# Fitting a Helical Minibinder to the Surface of HoxW

The surface of bacterial HoxW that this minibinder covers is a patchwork of acidic side chains, hydrophobic stretches of helix and loops studded with aromatic rings. The 71-residue binder lays two helices across it. All structures and binding outcomes here are computational estimates, and none has been measured.

HoxW sequence: MNLGDFDDDSCLIYGIGNVGRQDDGLGWAFVDWLEAQGRCPSAQLQRSYQLLIEDADLISTKRRVLFVDATKDESVTSFELRRPAPRMDFTFTSHAISVPAIMATCEQCFGCLPEVYVLAIRGFEFGLAMGLTRAAQRNLDIVTACLSSPGPVGNATTATTGGTRPHRTAAVSSDSHR

Starting binder: MTKEEKKRRLKERKEYKKEKLKLVKKLLKKLSESIGISKEVIEEVIEEQDKLLDENMDLFDALIDAEFANQ

The predicted pose of the binder on its target:
């Protein structure tokens, strides 16, 4: 997987996080980098602090979605690329909605699901301040270099579980005049 | 930032939030019909989404204000 796989008007690249908390701004910084470098000009670019349940409607209109977020997980050296599965873990608490829950909501409400990837970029400090730490900036540079190169990236697997459901936008867009 | 610009941003923010909450309620209604979520839980989730919308918009407003202060 590389950035060229997302340079299409049916694709979404979605940066998540709080830029007011140092390295929690990594997801937004990735999207800022795309804009500054003119990368993926055909993709829809989105930013938010936290995912909202309405994001299930947004992704239902896409074929392919990349969520970009920071991670504190020390087992992640620089970044990790995942293919999450839908899981309704909507526990009816005041917790922020997860990517698997957004995917499950998308399936339940619209009967479709895009190809979803999560890019988790390792961050180090999350205090109340603007700007990435030097170490987090280095990790951002590593991931942008990797995704600009041809070939496999991160933890991508050759085996996917079957049957990504058709996403609503592809079906609706091609048949809009029914 | 001028008084008129502040008033315009507040109006746009209010309209944006109203539209987003309508969508949230529609999605929750569909989920309730699919998996049988109680009305009390739906109301709690709506309140949580309302707070998250405010937090998202507060962050964007703070970033805009920071840009004006740095002019």
């Amino acid at each position: 997987m590389n950035l060229g796989d997302f340079d299409d008007d049916s694709c979404l690249i979605y940066g998540i996080g709080n830029v007011g908390r140092q390295d929690d701004g990594l997801g937004w910084a990735f999207v800022d980098w795309l804009e500054a470098q003119g990368r993926c000009p055909s993709a829809q670019l989105q930013r938010s602090y936290q995912l909202l349940i309405e994001d299930a409607d947004l992704i239902s209109t896409k074929r392919r979605v990349l969520f970009v977020d920071a991670t504190k997980d020390e087992s992640v050296t620089s970044f990790e690329l995942r293919r999450p599965a839908p899981r309704m873990d909507f526990t009816f608490t005041s917790h922020a909605i997860s990517v698997p829950a957004i995917m499950a909501t998308c399936e339940q409400c619209f009967g479709c699901l895009p190809e979803v990837y999560v890019l988790a970029i390792r961050g180090f400090e999350f205090g109340l301040a603007m700007g990435l730490t030097r170490a987090a900036q280095r990790n951002l540079d590593i991931v942008t270099a990797c995704l600009s190169s041809p070939g496999p990236v991160g933890n991508a697997t050759t085996a996917t579980t079957g049957g990504t459901r058709p996403h609503r936008t592809a079906a609706v867009s091609s048949d809009s005049h029914r | 930032m001028t008084k008129e610009e502040k008033k315009r941003r507040l109006k746009e923010r209010k309209e944006y939030k109203k539209e987003k909450l309508k969508l949230v309620k529609k999605l929750l209604k569909k989920l309730s019909e699919s998996i049988g979520i109680s009305k009390e839980v739906i109301e709690e989730v709506i309140e949580e989404q309302d707070k998250l919308l405010d937090e998202n918009m507060d962050l964007f407003d703070a970033l805009i204000d920071a840009e004006f202060a740095n002019q």

Initially, binder helix 1 runs past the target's Ile53, Glu54 and Cys109, while helix 2 reaches the target's Phe90, Leu52, Tyr49 and Trp28. Each design makes one or more swaps in the current lead, beginning with this starting binder.

## Late helix 2 and the middle of helix 1

What does L59K, on helix 2, do?

Prediction: It ranks far better and becomes the current lead. Leu59 rests against the target's Val19 and Trp28, whereas lysine lies along Tyr49. Binder Asn56 also trades a hydrogen bond to the target's Tyr49 backbone for a new one to Gln50. Lysine may suit this spot because its carbon chain can cover a ring while its charge stays in water.

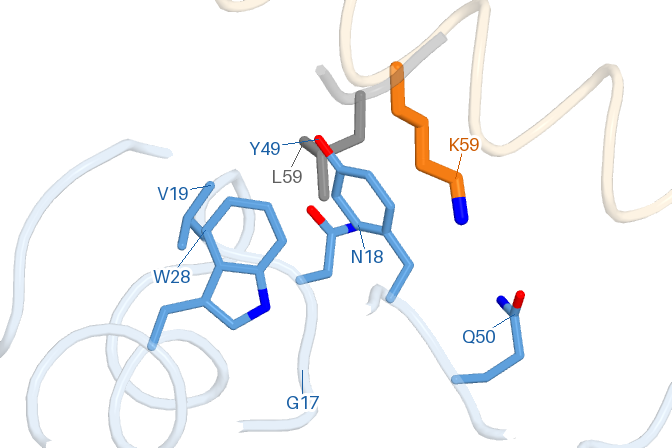
L59K near the target's Val19, Trp28 and Tyr49, with the old side chain gray, the new one orange and target residues blue. Here and below, any dashes link polar atoms that lie close in one sampled model; the text goes by what most predictions agree on, which may be fewer bonds.

How do L27R and L28Y on helix 1 fare with E48L on helix 2?

Prediction: The design ranks far worse and cannot be placed reliably on HoxW. In the current lead, both leucines touch the target's Ile53, and Leu27 also reaches its Cys109 and Phe110; binder Glu48 only grazes the target's Ser94. Charge and bulk probably fit that hydrophobic patch poorly.

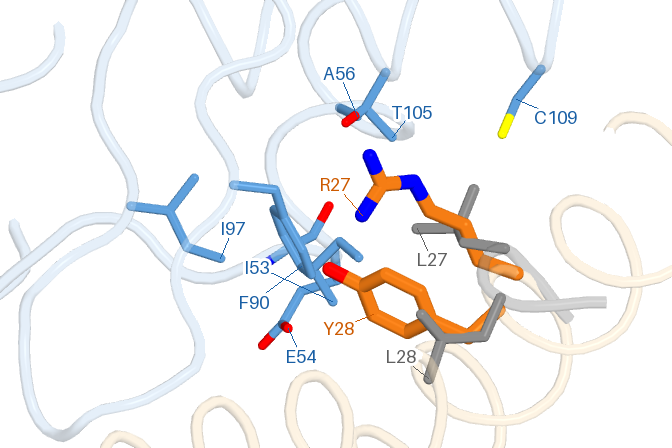
L27R and L28Y laid onto the earlier pose, near the target's Ile53, Glu54 and Cys109.

What happens with F60I on helix 2?

Prediction: The ranking is essentially unchanged, and the current lead stays. Phe60 hydrogen-bonds through its backbone to the target's Tyr49, which isoleucine merely brushes. The binder's ring seems to contribute little in this pose.

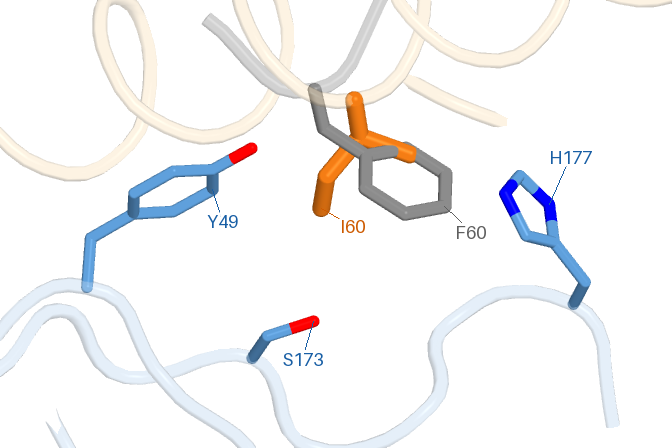
F60I beside the target's Tyr49, Ser173 and His177.

## Around the target's Glu54 and Asp57

What about L23Q and K30H on helix 1, together with E48K?

Prediction: They are predicted to strongly destabilize the complex. Binder Leu23 lies against the target's Glu54 and Asp57, and binder Lys30 against its Cys109. The swaps make position 23 polar, shorten 30 and reverse the charge at 48, but no dependable pose emerges to show which matters.

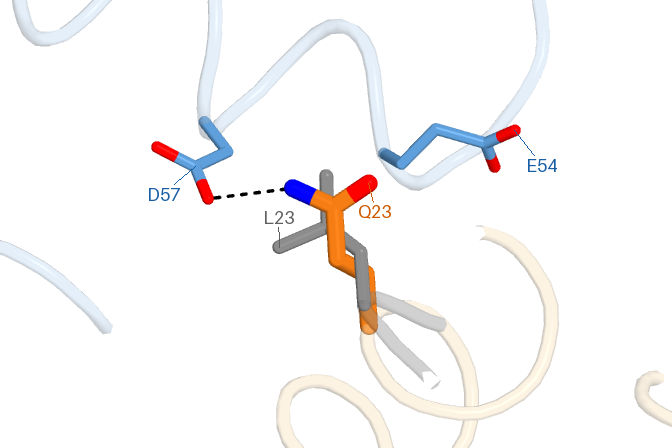
L23Q beside the target's Glu54 and Asp57.

Where do L23Y, L28F and helix 2's N56V leave the design?

Prediction: It ranks worse. Tyr23 keeps leucine's neighbors and adds a hydrogen bond to the target's Asp57, but Phe28 loses touch with the target's Ile53. Val56, whose side chain cannot hydrogen-bond, gives up the bond to the target's Gln50. The binder shifts, drawing its Leu27 off the target's Cys109 and Phe110, and these losses may outweigh the gain.

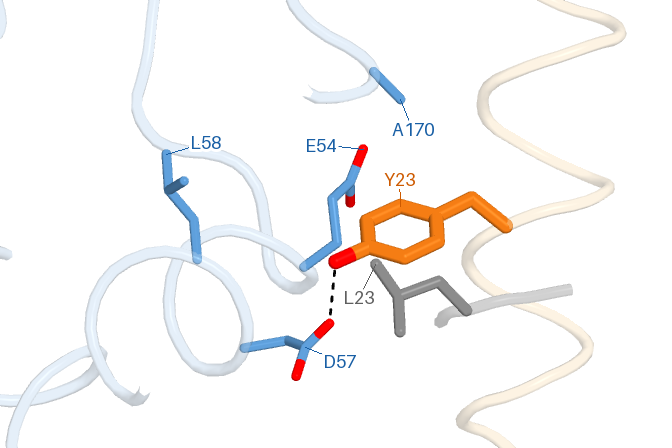
L23Y near the target's Glu54, Asp57 and Leu58.

And K17H and L31N on helix 1, combined with N56E?

Prediction: This set ranks better and is carried forward. Unlike Lys17, which has no steady partner, His17 hydrogen-bonds to the target's Glu54. Asn31 exchanges leucine's contacts with the target's Thr105, Gln108 and Cys109 for a hydrogen bond to the Gln108 backbone. Glu56 bonds to the target's backbone at Tyr49 and Gln50.

The pose moves too: binder Arg13 reaches the target's Arg47 backbone, and binder Lys20 forms a salt bridge with the target's Asp57. This polar network plausibly repays the lost hydrophobic contact, though no single swap can be credited.

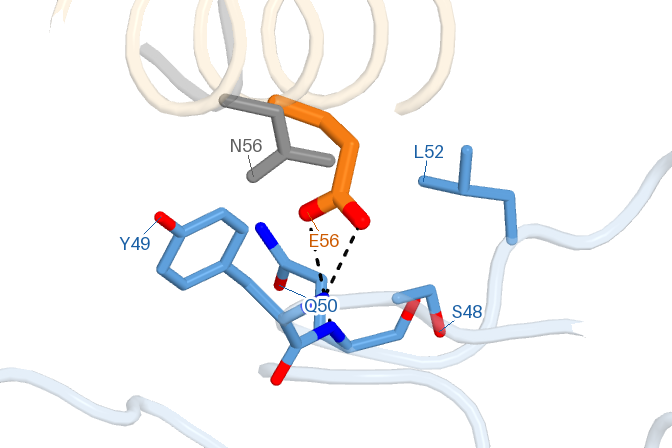
N56E among the target's Ser48, Tyr49, Gln50 and Leu52.

What comes of H17R alongside the loop swaps T2S and I37L?

Prediction: Together they are predicted to stabilize the complex, and all join the current lead. Arg17 replaces histidine's hydrogen bond to the target's Glu54 with a salt bridge. Leu37 keeps the target's Phe90 but loses Met88, while binder position 2 has no steady contact either way. Charge pairing is a reasonable explanation, although H17R is not tested alone.

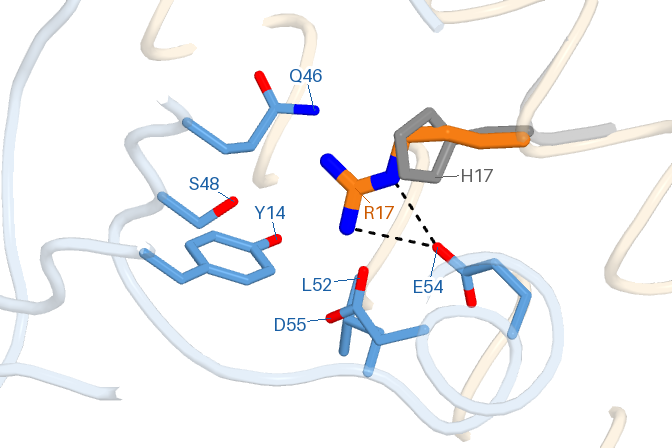
H17R near the target's Leu52, Glu54 and Asp55.

## Along both helices

How does the binder respond to L21N and L27I on helix 1, plus K59V?

Prediction: It ranks far worse, with no trustworthy pose. The replaced residues all touch HoxW: Leu21 at the target's Glu54, Leu27 at its Cys109 and Phe110, and Lys59 at its Tyr49. Even isoleucine branches differently from leucine and could disturb the fit, but the effects cannot be separated.

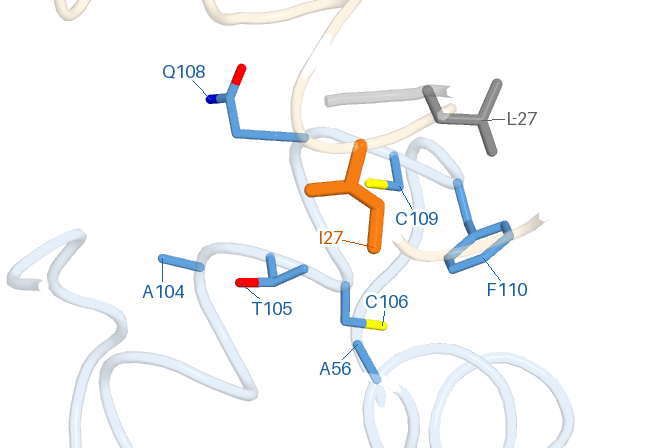
L27I laid onto the earlier pose, near the target's Thr105, Cys109 and Phe110.

What does R9P do early in helix 1?

Prediction: A far worse ranking follows. Arg9 only skims the target's His177, while Pro9 meets its Trp28 in a shifted pose. Binder Arg13 loses its bond to the target's Arg47 backbone. Proline lacks the backbone hydrogen that helices rely on, so it may distort this segment.

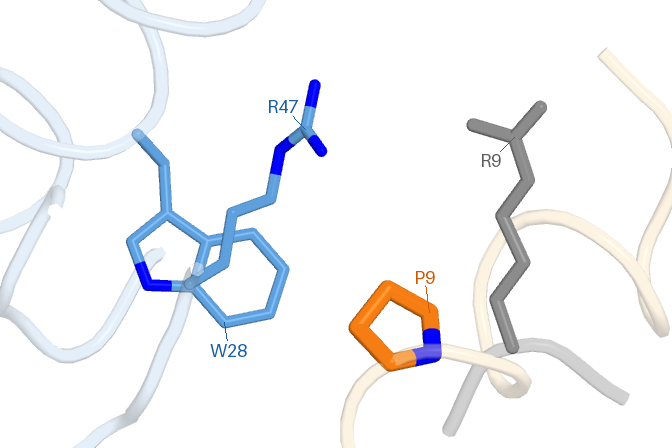
R9P near the target's Trp28 and Arg47, with the old binder laid onto the new pose.

How does V41W, on helix 2, compare?

Prediction: It is predicted to destabilize the complex substantially. Val41 has no lasting target contact, and tryptophan gains one with the target's Phe90. However, the binder shifts: its Arg13 releases the target's Arg47 backbone, and its Lys59 approaches the like-charged target Arg21. Accommodating the large ring apparently costs more than it returns.

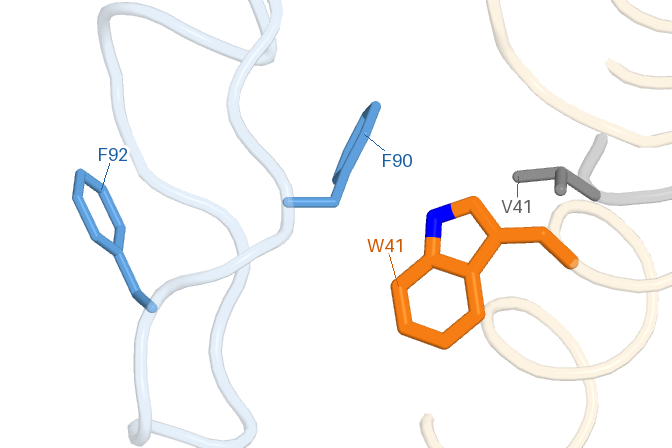
V41W beside the target's Phe90 and Phe92.

## Near the target's Trp28 and Ser48

What if E12A and R13K on helix 1 accompany F60E?

Prediction: The combination ranks far worse. Binder position 12 has no steady partner before or after, but Lys13 loses arginine's hydrogen bonds to the target's Arg47 and Ser48. In the current lead, Phe60 now nestles against the target's Trp28, Ser48 and Tyr49; in the shifted pose, glutamate scarcely reaches Tyr49. Losing either arginine's branched tip or the aromatic ring could be responsible.

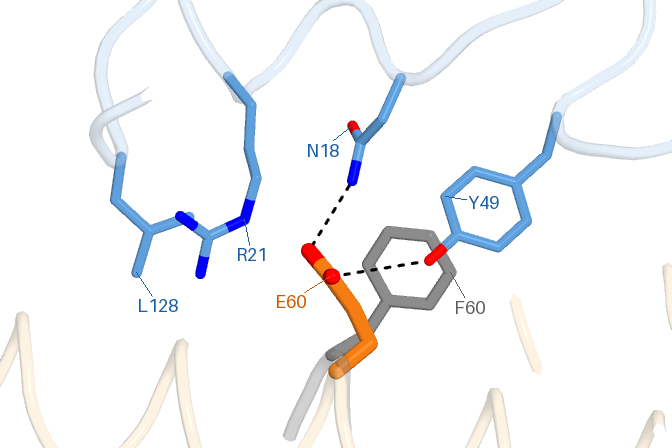
F60E near the target's Asn18, Arg21 and Tyr49, with the old binder laid onto the new pose.

How do L27K, F60W and, late in helix 2, E67L work together?

Prediction: They rank far worse, and the binder's placement becomes uncertain. Lysine brings charge to the position facing the target's Cys109 and Phe110, while tryptophan may crowd the site by its Trp28. Binder Glu67 has no regular contact to lose.

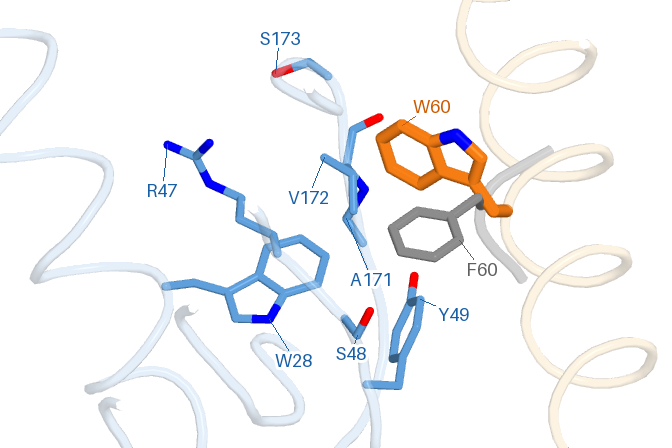
F60W laid onto the earlier pose, near the target's Trp28, Ser48 and Tyr49.

What is the effect of R13Y and S34H on helix 1, with E67Q?

Prediction: Strong destabilization of the complex is expected. Tyr13 touches the target's Ser48 without arginine's hydrogen bonds. His34 replaces serine's bond to the target's Gln108 with one to that residue's backbone, which binder Asn31 releases. Gln67 gains contact with the target's Met130, seemingly too little to offset the disrupted bonds.

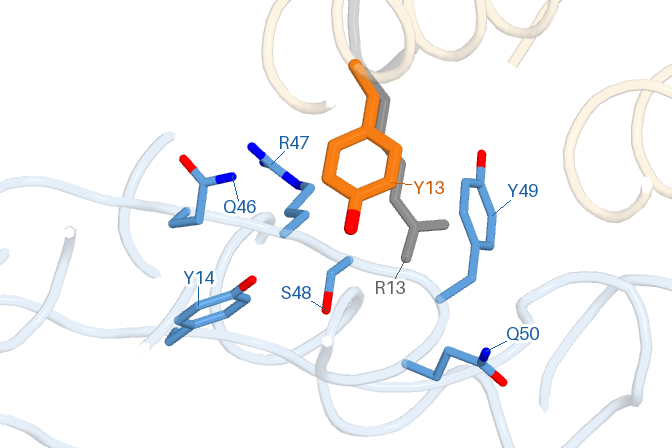
R13Y near the target's Arg47 and Ser48, with the old binder laid onto the new pose.

## From the target's Met88 to its Tyr49 loop

What follows from L27V and I35L on helix 1, plus E67M?

Prediction: This design ranks far worse and finds no convincing pose. The shorter valine may fall short of the target's Cys109 and Phe110, while I35L reshapes a side chain touching the target's Met88 and Gln108. A contribution from E67M cannot be excluded.

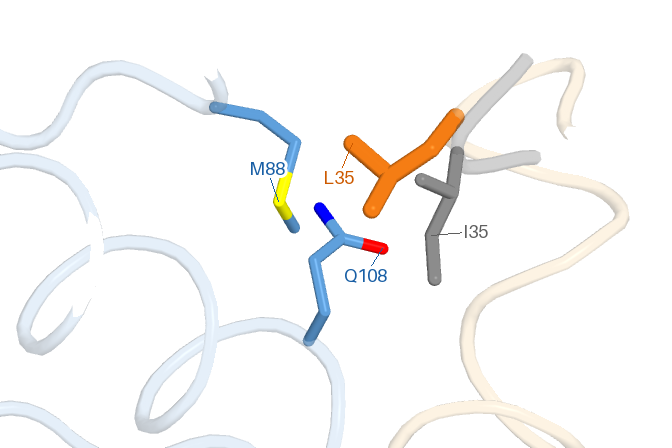
I35L laid onto the earlier pose, beside the target's Met88 and Gln108.

And E56F by itself?

Prediction: The swap is predicted to greatly destabilize the complex. Glu56 hydrogen-bonds to the target's Ser48 and Tyr49 backbone. Phenylalanine's ring cannot replace those bonds, and no reliable pose remains, suggesting that this site prefers a polar partner.

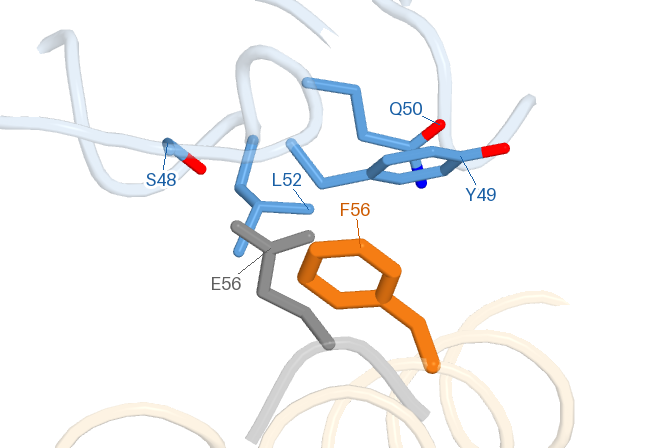
E56F among the target's Ser48, Tyr49, Gln50 and Leu52.

Where do L37F, F60V and E67D land?

Prediction: They rank far worse. Phe37 adds the target's Met88 to its Phe90 contact, and Asp67 grazes the target's Met130. Val60, though, loses the ring's fit against the target's Trp28, Ser48 and Tyr49, and the binder shifts. F60I was neutral earlier, so the ring may matter only once it has these contacts, or the other swaps may be responsible.

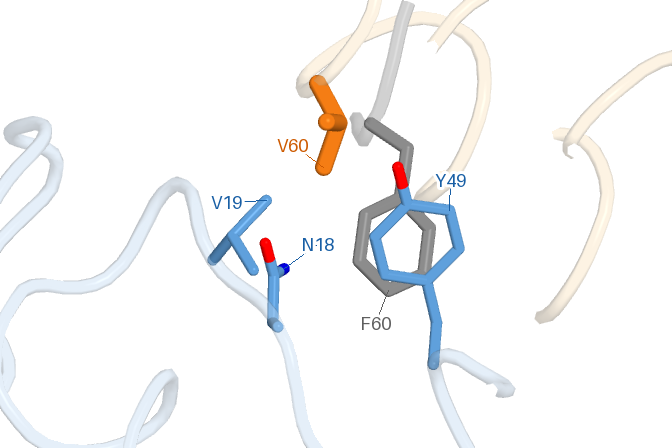
F60V near the target's Asn18, Val19 and Tyr49, with the old binder laid onto the new pose.

What do R13L, L27A and helix 2's L63F produce?

Prediction: The result ranks far worse, with its pose unresolved. Leu13 cannot supply arginine's hydrogen bonds, Ala27 offers little to the target's Cys109 and Phe110, and Phe63 adds bulk where leucine meets the target's Trp28. Any of these could contribute.

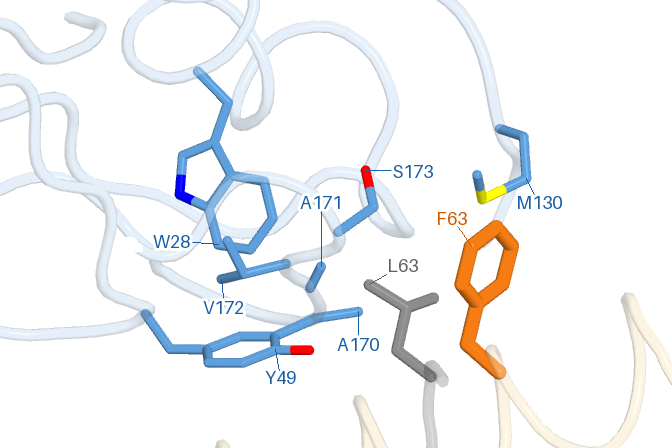
L63F laid onto the earlier pose, near the target's Trp28, Tyr49 and Met130.

## What HoxW wants from a binder

The best design carries T2S, K17R, L31N, I37L, N56E and L59K. It ranks far better than the start, and its interface is predicted with confidence.

Final binder: MSKEEKKRRLKERKEYRKEKLKLVKKLLKKNSESIGLSKEVIEEVIEEQDKLLDEEMDKFDALIDAEFANQ

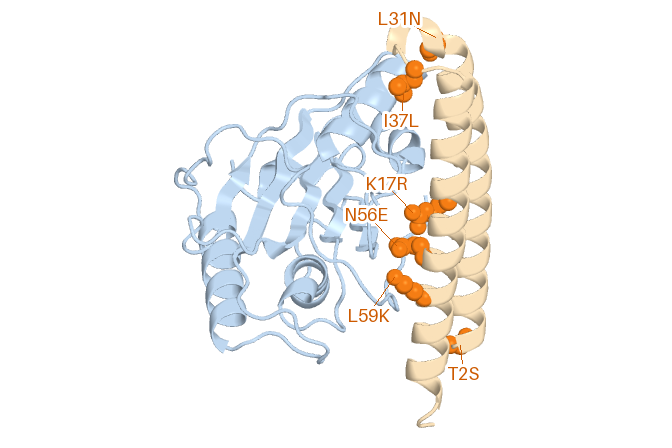
The final complex, with HoxW pale blue, the binder pale orange and side chains that differ from the start as orange spheres.

On helix 1, the predictions favor positive charges at binder positions 17 and 20, facing the target's Glu54 and Asp57, and arginine at 13, bonding to its Arg47 backbone and Ser48. They favor small polar residues at binder positions 31 and 34 by the target's Gln108, and leucine at 27 against its Cys109 and Phe110. Every design replacing that leucine ranks far worse, though always with other swaps present.

On helix 2, they favor Lys59 along the target's Tyr49, the only gain traced to a single swap, and a hydrogen-bond acceptor such as Glu56 beside the same loop. Hydrophobic binder residues complete the modelled interface, with Phe60 and Leu63 covering the target's Trp28 and the loop's Leu37 meeting the target's Phe90.

The clearest things to avoid in the binder are proline at 9, tryptophan at 41 and phenylalanine at 56. In these predictions, an added contact is worth having only if the interface as a whole can accommodate it.